Target, an MPN domain-containing protein from Chloroflexota: MLKISKQVGDRLISHALEESPNECCGLLLGQAGNDYPEITEIREITNIVNSPTRYQMDPQEYVNAWQESERRSLDVIACYHSHTRGANRFSETDRRLALENGWIDFPFVLVVLHDKVNPKILAFNVDSSGKVEEITVELI

Starting nanobody, numbered sequentially along the chain: QVQLQESGGGLVQAGGSLRLSCAASGNISGINFMGWYRQAPGKEREFVAGILGDVTGYADSVKGRFTISRDNAKNTVYLQMNSLKPEDTAVYYCAALKGRRPRIYWGQGTQVTVSS

Predicted complex (target, then binder):
Amino acid sequence: MLKISKQVGDRLISHALEESPNECCGLLLGQAGNDYPEITEIREITNIVNSPTRYQMDPQEYVNAWQESERRSLDVIACYHSHTRGANRFSETDRRLALENGWIDFPFVLVVLHDKVNPKILAFNVDSSGKVEEITVELI
Amino acid sequence: QVQLQESGGGLVQAGGSLRLSCAASGNISGINFMGWYRQAPGKEREFVAGILGDVTGYADSVKGRFTISRDNAKNTVYLQMNSLKPEDTAVYYCAALKGRRPRIYWGQGTQVTVSS
Repeated sequence: MLKISKQVGDRLISHALEESPNECCGLLLGQAGNDYPEITEIREITNIVNSPTRYQMDPQEYVNAWQESERRSLDVIACYHSHTRGANRFSETDRRLALENGWIDFPFVLVVLHDKVNPKILAFNVDSSGKVEEITVELI
Repeated sequence: QVQLQESGGGLVQAGGSLRLSCAASGNISGINFMGWYRQAPGKEREFVAGILGDVTGYADSVKGRFTISRDNAKNTVYLQMNSLKPEDTAVYYCAALKGRRPRIYWGQGTQVTVSS
């Protein structure tokens, strides 16, 4: 289970809508804790490929978010991106790129804009074997 | 658990070139970012270049002059520095990010000095 503050949930949806039809991306920060990770902050990161079907985070902005997390004793809980067309799920392309780029046991939050009136926030994990598991999201 | 070892620094005349290397060792599984920072005397450490997955990024001050690359077989990143200027004089540090803990792994640094 990932706990996401309603404020961050609202900002995830807004960011995805603002960048549509291109994919958006970024990082979600908070407290990993002993029980359930709690996401309390969002760091929007430039998608340098400006594509409705792909995302790649700006490397400098990525490391800047990590430096901020270290200074503030926050955890980097998840990365996020949006799907502006097509499936309500973590794609085979998403899985392959996670494995290739070292995003293993690092939760993904997916903002789905298939229906812009009813956007959805989903979460997934990819383990070292390439197995994808859906993580329950709770807005708090 | 991750050790980073820089090499390739030195003294070079303005307009010259240097190639820095950073070899990663130890528990390197799950590194998703490697890059270079620099720190001139009396200044803050600043981003120079980085690789996130298969994507490269550069600070504006080095775009077009510096190139970062990676050799996955050797767990090594390189910084090719061309058209060097005196203001590039600094200690250059390798950095790596692993997993989702907010811990940045730093190398010991290698000195680059560009004489006019």

All structures and changes in binding described here were computed, not measured.

## Round 1

The binder's CDR3 received Leu97Val and Gly99Val. Leu97 had rested on target Tyr62, Val63 and Trp66, while Gly99 only grazed Trp66 and Phe106. If tested, the pair should come out far ahead of the starting design, and it became the working design. Val97 kept target Tyr62 and Trp66, and Val99 settled against Trp66, Trp103 and Phe106. Covering this aromatic patch with a compact hydrophobic side chain probably helped, though neither mutation was tried alone.

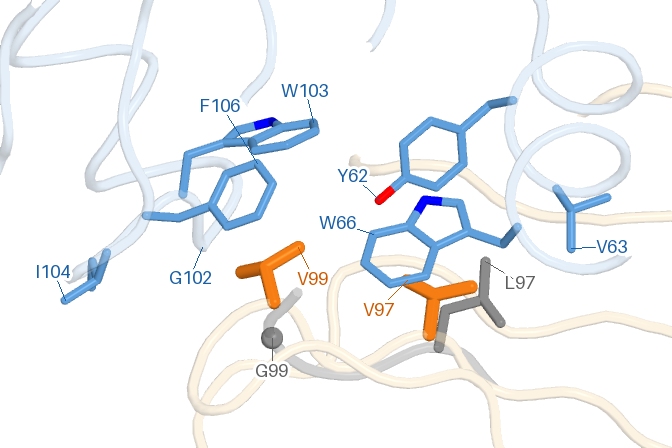
Leu97Val and Gly99Val near target Tyr62, Trp66 and Phe106, with old side chains gray, new ones orange and target residues blue. Throughout, dashed lines are the polar contacts of just the one model drawn; the text follows the consensus of the predictions, so the two can differ.

## Round 2

Leu52Asn changed a CDR2 residue lying on target Met57, Pro59 and Tyr62, and Val97Phe changed one on Tyr62 and Trp66. Judged against the working design, they conferred greatly diminished predicted binding. The binder adopted another pose, with Asn52 hydrogen-bonded to target Gln56 and Phe97 on Pro59, Tyr62 and Val63. Lost hydrophobic packing, added bulk or both may have displaced it.

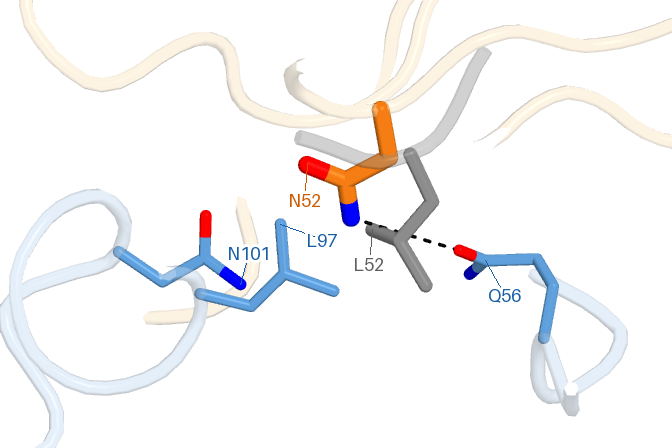
Leu52Asn near target Gln56 and Asn101, with the old binder laid onto the new pose.

## Round 3

Asn32Ser in CDR1 came with Val97Ile and Val99Phe. Asn32 had hydrogen-bonded to target Tyr62, and the valines covered the aromatic patch. The model suggested a much looser binder than the working design. Ser32 kept the bond and both larger residues still reached the patch, but binder Tyr37 and Phe47 lost contacts with target Asn64 and Val63, respectively. Extra bulk may have shifted the framework.

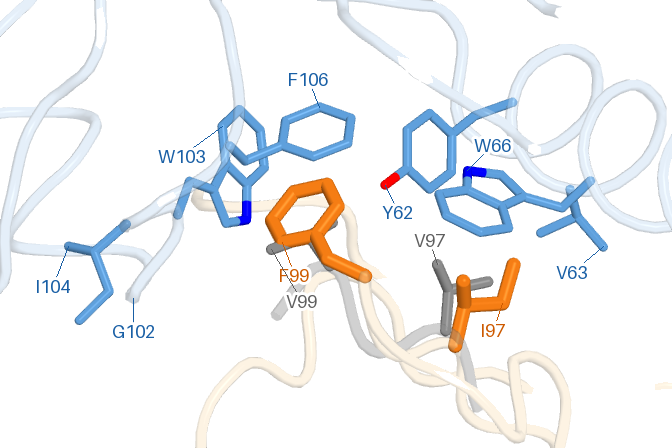
Val99Phe and Val97Ile against target Tyr62, Trp66, Trp103 and Phe106.

## Round 4

Val97Asn and Ile104Gln replaced CDR3 residues that both touched target Trp66, with Val97 also on Tyr62 and Ile104 on Glu70. In a test, this variant would be expected to fall far behind the working design. Gln104 hydrogen-bonded to target Gln67, but Asn97 made only faint contact and binder Val99 left Trp66. Polar amides were probably poor partners for that ring.

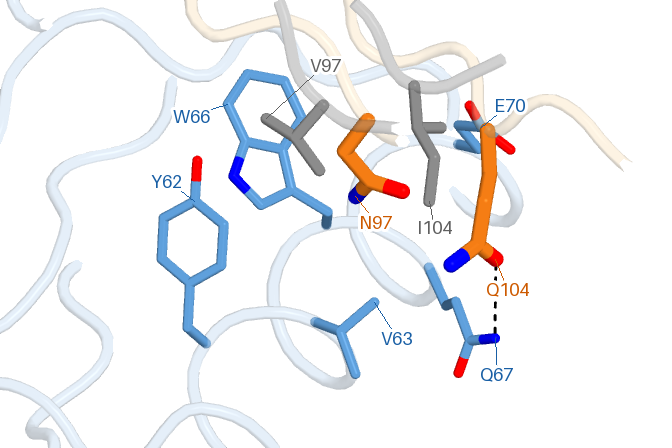
Ile104Gln and Val97Asn near target Tyr62, Trp66 and Gln67.

## Round 5

Gly30Tyr, Leu52Ala and Tyr58Asp came together. Gly30 and Tyr58 had only brushed target Gly102 and Gln60, respectively, whereas Leu52 lay on Met57, Pro59 and Tyr62. Predicted binding dropped sharply from that of the working design. Tyr30 reached target Ile104, Asp58 found no steady partner, and Ala52 kept only Pro59. Shortening the leucine plausibly left a hydrophobic gap.

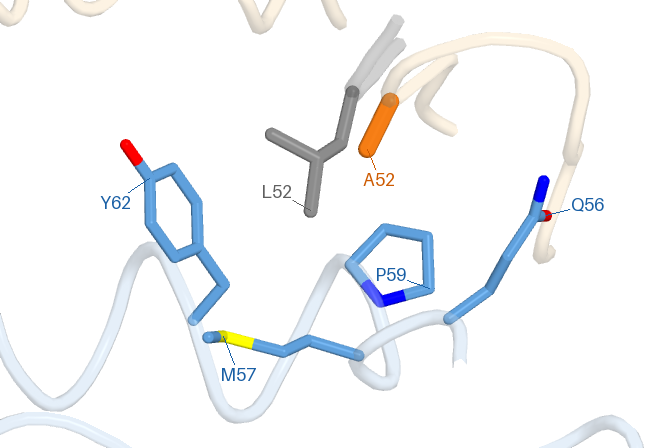
Leu52Ala beside target Met57, Pro59 and Tyr62.

## Round 6

Arg100His replaced a CDR3 residue salt-bridged to target Asp105, and Ile104Glu replaced one on Trp66 and Glu70. The pair likely made a far looser binder than the working design in the model. His100 hydrogen-bonded to the backbone of target Ile104 and Asp105, while Glu104 merely grazed Gln67. An acid probably suited neither the tryptophan nor the nearby glutamate.

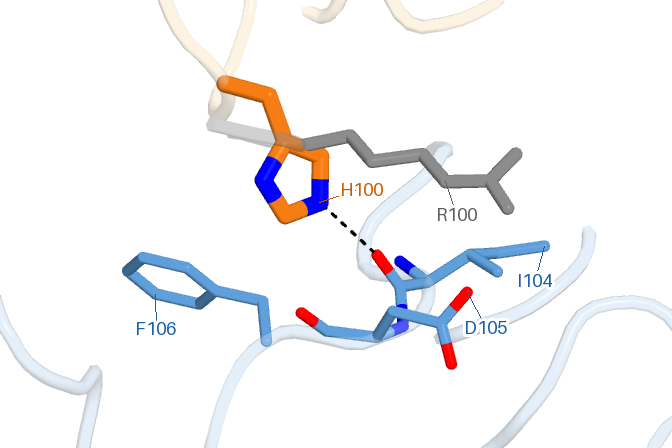
Arg100His beside target Ile104, Asp105 and Phe106.

## Round 7

Gly50Ser and Arg103Lys altered binder residues that scarcely reached target Pro59 and Trp66, respectively. If tested, they should come out well behind the working design, according to the prediction. Ser50 met target Pro59 and Lys103 met Glu70, but binder Tyr37 and Phe47 lost contacts along the target helix. Why such small changes had this effect was unclear.

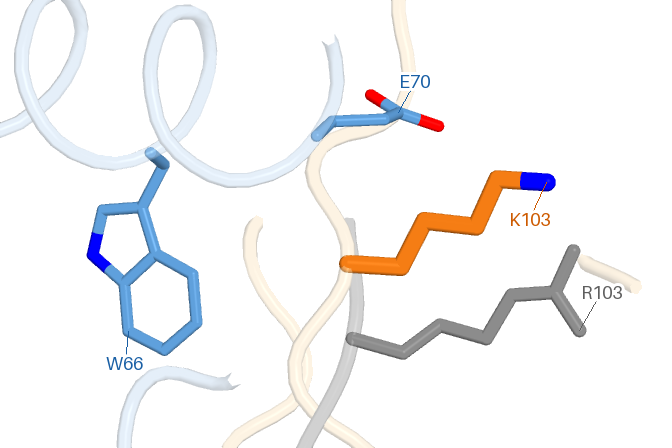
Arg103Lys near target Trp66 and Glu70.

## Round 8

Leu52Tyr enlarged the binder residue on target Met57, Pro59 and Tyr62, and Ala59Val enlarged one that grazed Gln60. Judged against the working design, they conferred diminished predicted binding. Tyr52 kept the leucine's partners and added a hydrogen bond to target Trp103, while Val59 made no steady contact. Binder Trp106 lost target Gln67 and Glu70, so the local gain may have cost fit elsewhere.

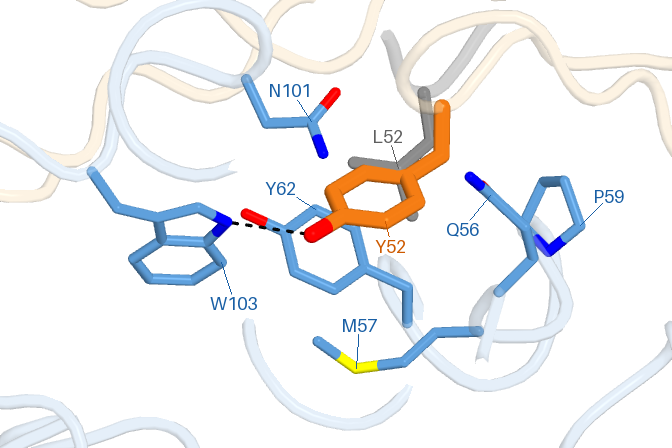
Leu52Tyr among target Met57, Pro59, Tyr62 and Trp103.

## Round 9

Phe33Val, Val55Gly and Ile104Leu spanned all three binder loops. Phe33 had covered target Pro59, Tyr62 and Val63; Val55 touched Gln56 and Pro59; and Ile104 touched Trp66 and Glu70. The result was predicted to be much looser than the working design. Gly55 and Leu104 made backbone hydrogen bonds to target Gln56 and Glu70, respectively, but Val33 missed Pro59. Valine may have been too small to stand in for the ring.

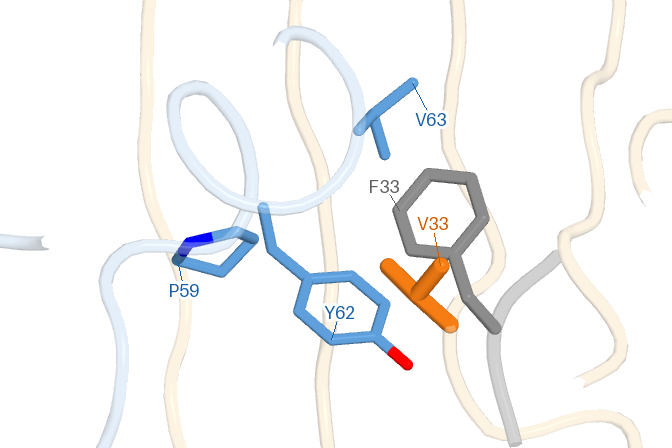
Phe33Val against target Pro59, Tyr62 and Val63.

## Round 10

Val55Gly and Ile104Leu returned, now with Pro102Asn, which replaced a CDR3 proline lying on target Trp66 and Phe106. If tested, the trio would be expected to come out ahead, and it became the working design. The backbones of binder Gly55 and Leu52 hydrogen-bonded to target Gln56, Leu104 lay on Val63, Trp66 and Gln67, and Asn102 sat loosely near Asp75. Glycine may have let CDR2 approach more closely. The contrast with round 9 pointed to keeping Phe33, gaining Asn102 or both.

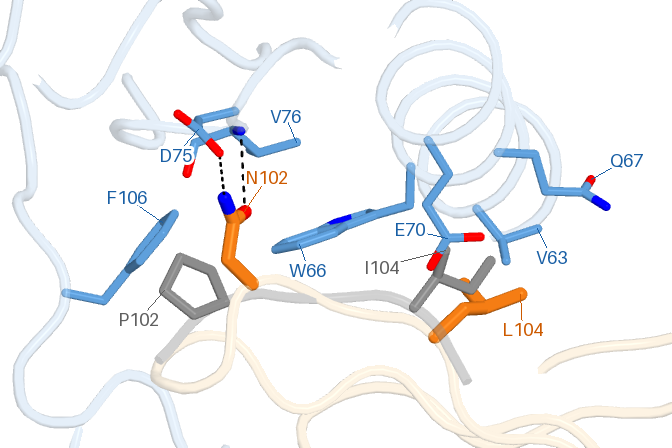
Ile104Leu and Pro102Asn near target Val63, Trp66, Gln67 and Asp75.

## Round 11

Gly30Ser and Gly57Ala added side chains where the binder had brushed target Gly102 and Pro59, and Arg100Ser replaced the salt-bridge partner of target Asp105. Judged against the working design, the set conferred improved predicted binding and was carried forward. Ala57 packed against target Pro59 and Gln60, while both serines made only faint contact. The new methyl group may have filled a small space, and the salt bridge was evidently dispensable in this combination.

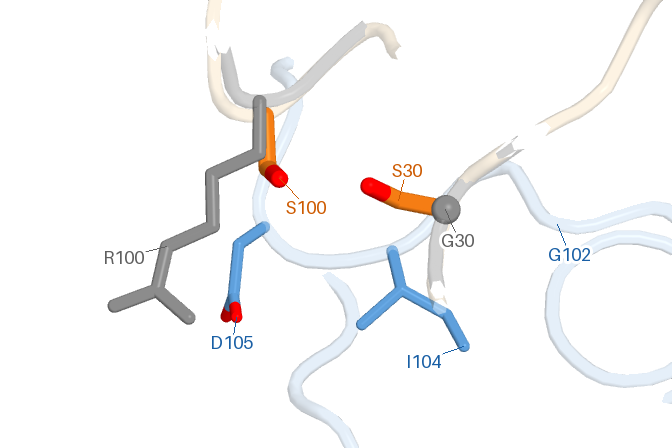
Arg100Ser and Gly30Ser near target Gly102, Ile104 and Asp105.

## Round 12

Ile31Thr, Asn32Tyr and Gly53Asn were combined. Asn32 had hydrogen-bonded to target Tyr62 and touched Gly102 and Trp103, while Ile31 and Gly53 were peripheral. The modelled binder was looser than the working design. Thr31 had no steady partner, and Tyr32 touched target Tyr62 without the bond. Asn53 bonded to target Gln56 as binder Gly55 let go of it, probably an unfavorable exchange overall.

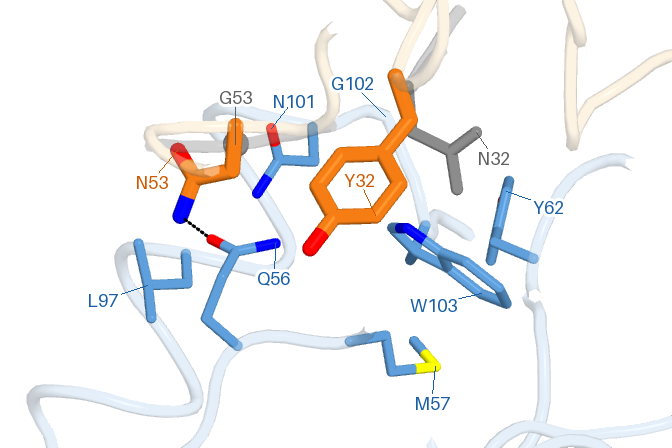
Asn32Tyr and Gly53Asn near target Gln56, Tyr62 and Trp103.

## Round 13

Ser30Thr and Ile51Leu changed marginal binder contacts, while Val99Glu changed the residue on target Trp66, Trp103 and Phe106. In a test, the variant would be expected to trail the working design by far. Thr30 touched target Gly102 and Ile104, and Leu51 stayed marginal. Glu99 hydrogen-bonded to target Tyr62, which binder Asn32 released. Burying a charge among aromatic rings was probably costly.

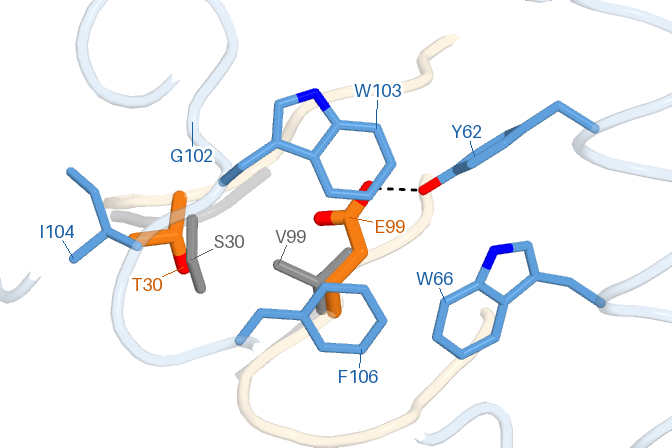
Val99Glu and Ser30Thr near target Tyr62, Trp66, Trp103 and Ile104.

## Round 14

Phe33Tyr added a hydroxyl to the binder ring on target Pro59, Tyr62 and Val63, and Asp54Tyr replaced a residue whose backbone bonded to Gln56. Predicted binding was essentially unchanged, and the working design was kept. Both sets of contacts survived, and Tyr54 added a hydrogen bond to target Glu100. Preserving the ring and the backbone bond likely explained the tolerance.

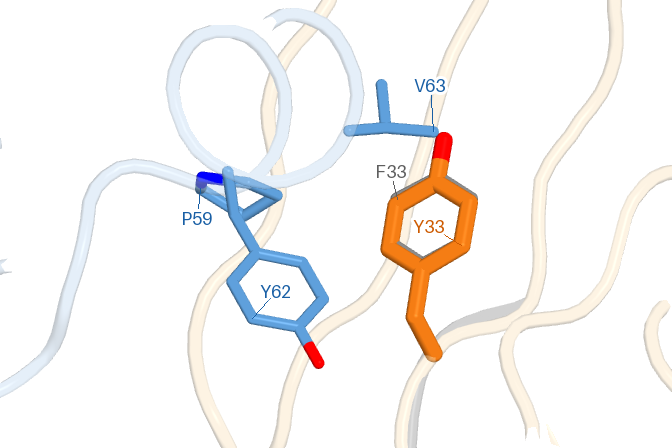
Phe33Tyr against target Pro59, Tyr62 and Val63.

## Round 15

Ser30Met, Gly55Asp and Leu104Met came next. Gly55 had bonded through its backbone to target Gln56, whereas Ser30 and Leu104 by now made only light contact. The changes were predicted to make a far looser binder than the working design. Both methionines gained packing and Asp55 touched target Ile48, but binder residues 52, 54 and 55 lost their backbone bonds to Gln56. A side chain at 55 may have disturbed this turn.

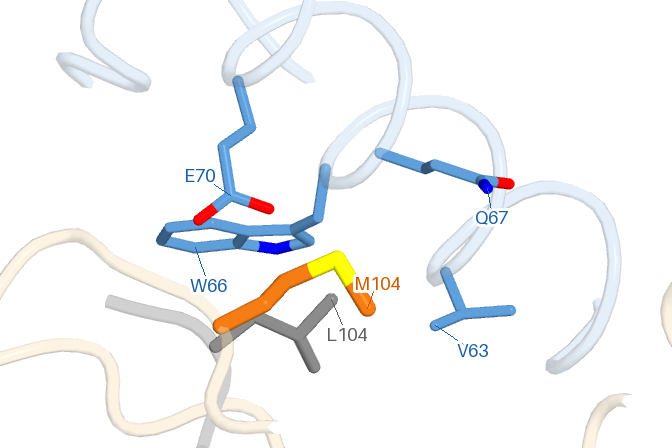
Leu104Met near target Trp66, Gln67 and Glu70.

## Round 16

Phe33Leu, Ile51Leu and Ala57Thr altered binder residues around target Pro59. Phe33 also covered Tyr62 and Val63, Ala57 also touched Gln60, and Ile51 was barely involved. If tested, this set should fall far behind the working design, by the model's estimate. The contacts persisted and Thr57 added target Asp58, but binder Tyr37 lost Gln67 and Phe47 lost Val63. Altered side-chain shapes may have shifted the framework.

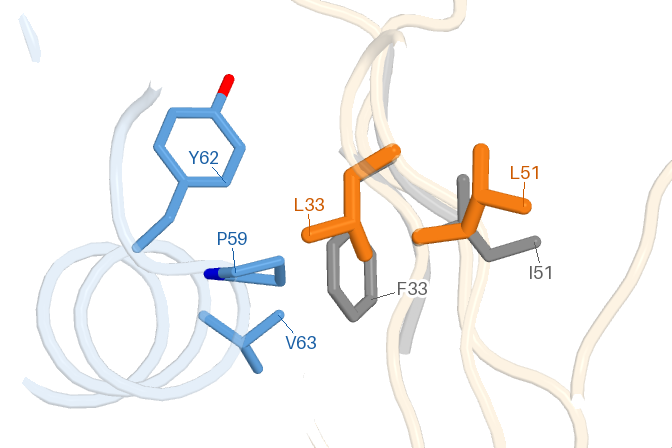
Phe33Leu and Ile51Leu near target Pro59, Tyr62 and Val63.

## Round 17

Asn32Tyr, Asp54Thr and Gly55His replaced binder hydrogen-bonding residues: Asn32 had engaged target Tyr62, and the other two engaged Gln56 through their backbones. Judged against the working design, they conferred greatly diminished predicted binding. His55 bonded to target Gln56, but the CDR2 backbone bonds disappeared, as did the bond from position 32. One new side-chain bond apparently could not replace that network.

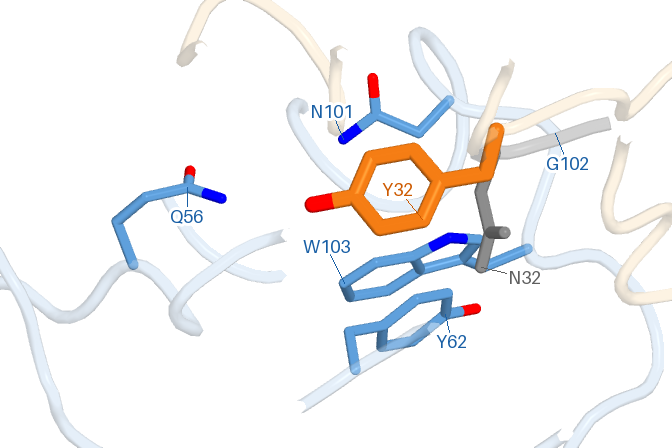
Asn32Tyr near target Tyr62, Asn101 and Trp103.

## Round 18

Ile31Leu changed a binder residue grazing target Asn101 and Gly102, and Ile51Tyr changed one grazing Pro59. The prediction was a much looser binder than the working design. Neither new residue gained a firm contact, and binder Tyr37 and Phe47 lost target Gln67 and Val63, respectively. Direct contacts did not explain this, although position 51 usually faces the nanobody core, where tyrosine might distort CDR2.

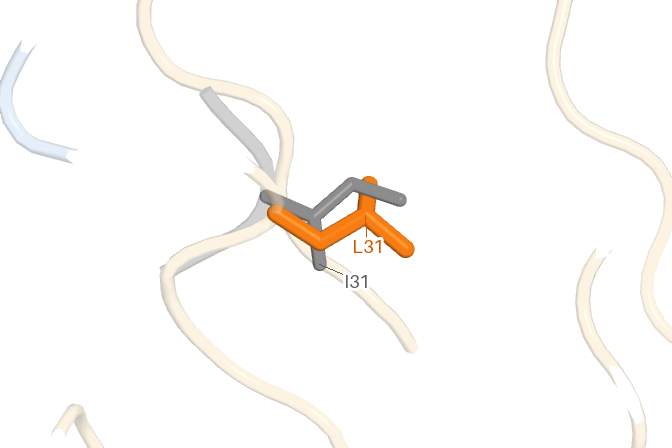
Ile31Leu, with no target residue close enough to be drawn.

## The final design and the target's preferences

The best design came from round 11 and was predicted to bind far better than the start. It carried Gly30Ser, Val55Gly, Gly57Ala, Leu97Val, Gly99Val, Arg100Ser, Pro102Asn and Ile104Leu.

Final sequence: QVQLQESGGGLVQAGGSLRLSCAASGNISSINFMGWYRQAPGKEREFVAGILGDGTAYADSVKGRFTISRDNAKNTVYLQMNSLKPEDTAVYYCAAVKVSRNRLYWGQGTQVTVSS

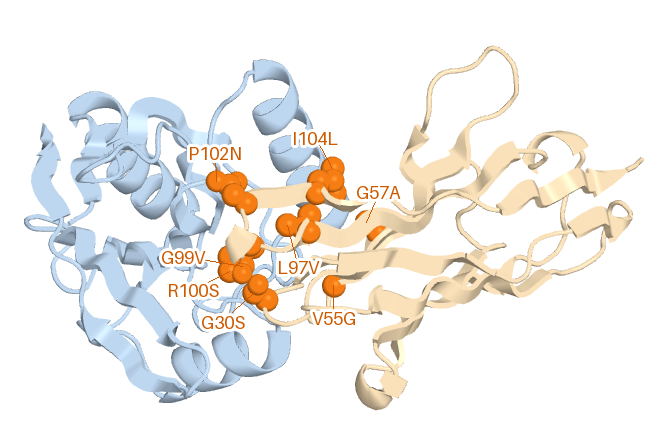
The final complex, with the target pale blue, the binder pale orange and side chains that differ from the start as orange spheres.

Because mutations always came in groups, preferences at single positions remained inferences. The predictions favored compact hydrophobic residues, valines at binder positions 97 and 99, on the patch formed by target Tyr62, Trp66, Trp103 and Phe106. Around target Pro59, they favored an aromatic ring at binder 33, leucine at 52 and alanine at 57, with framework Tyr37 and Phe47 resting along the same helix.

The favored polar contacts were binder Asn32 to target Tyr62, binder Asn102 to target Asp75 and Val76, and the CDR2 backbone, with glycine at 55, to target Gln56. A salt bridge to target Asp105 was not required.

The predictions disfavored variants with bulky or polar residues at binder 97 and 99, polar residues at 104, loss of the ring at 33, tyrosine at 32 or replacement of Ile51. New local contacts seldom paid off when the framework packing or the CDR2 backbone bonds were lost.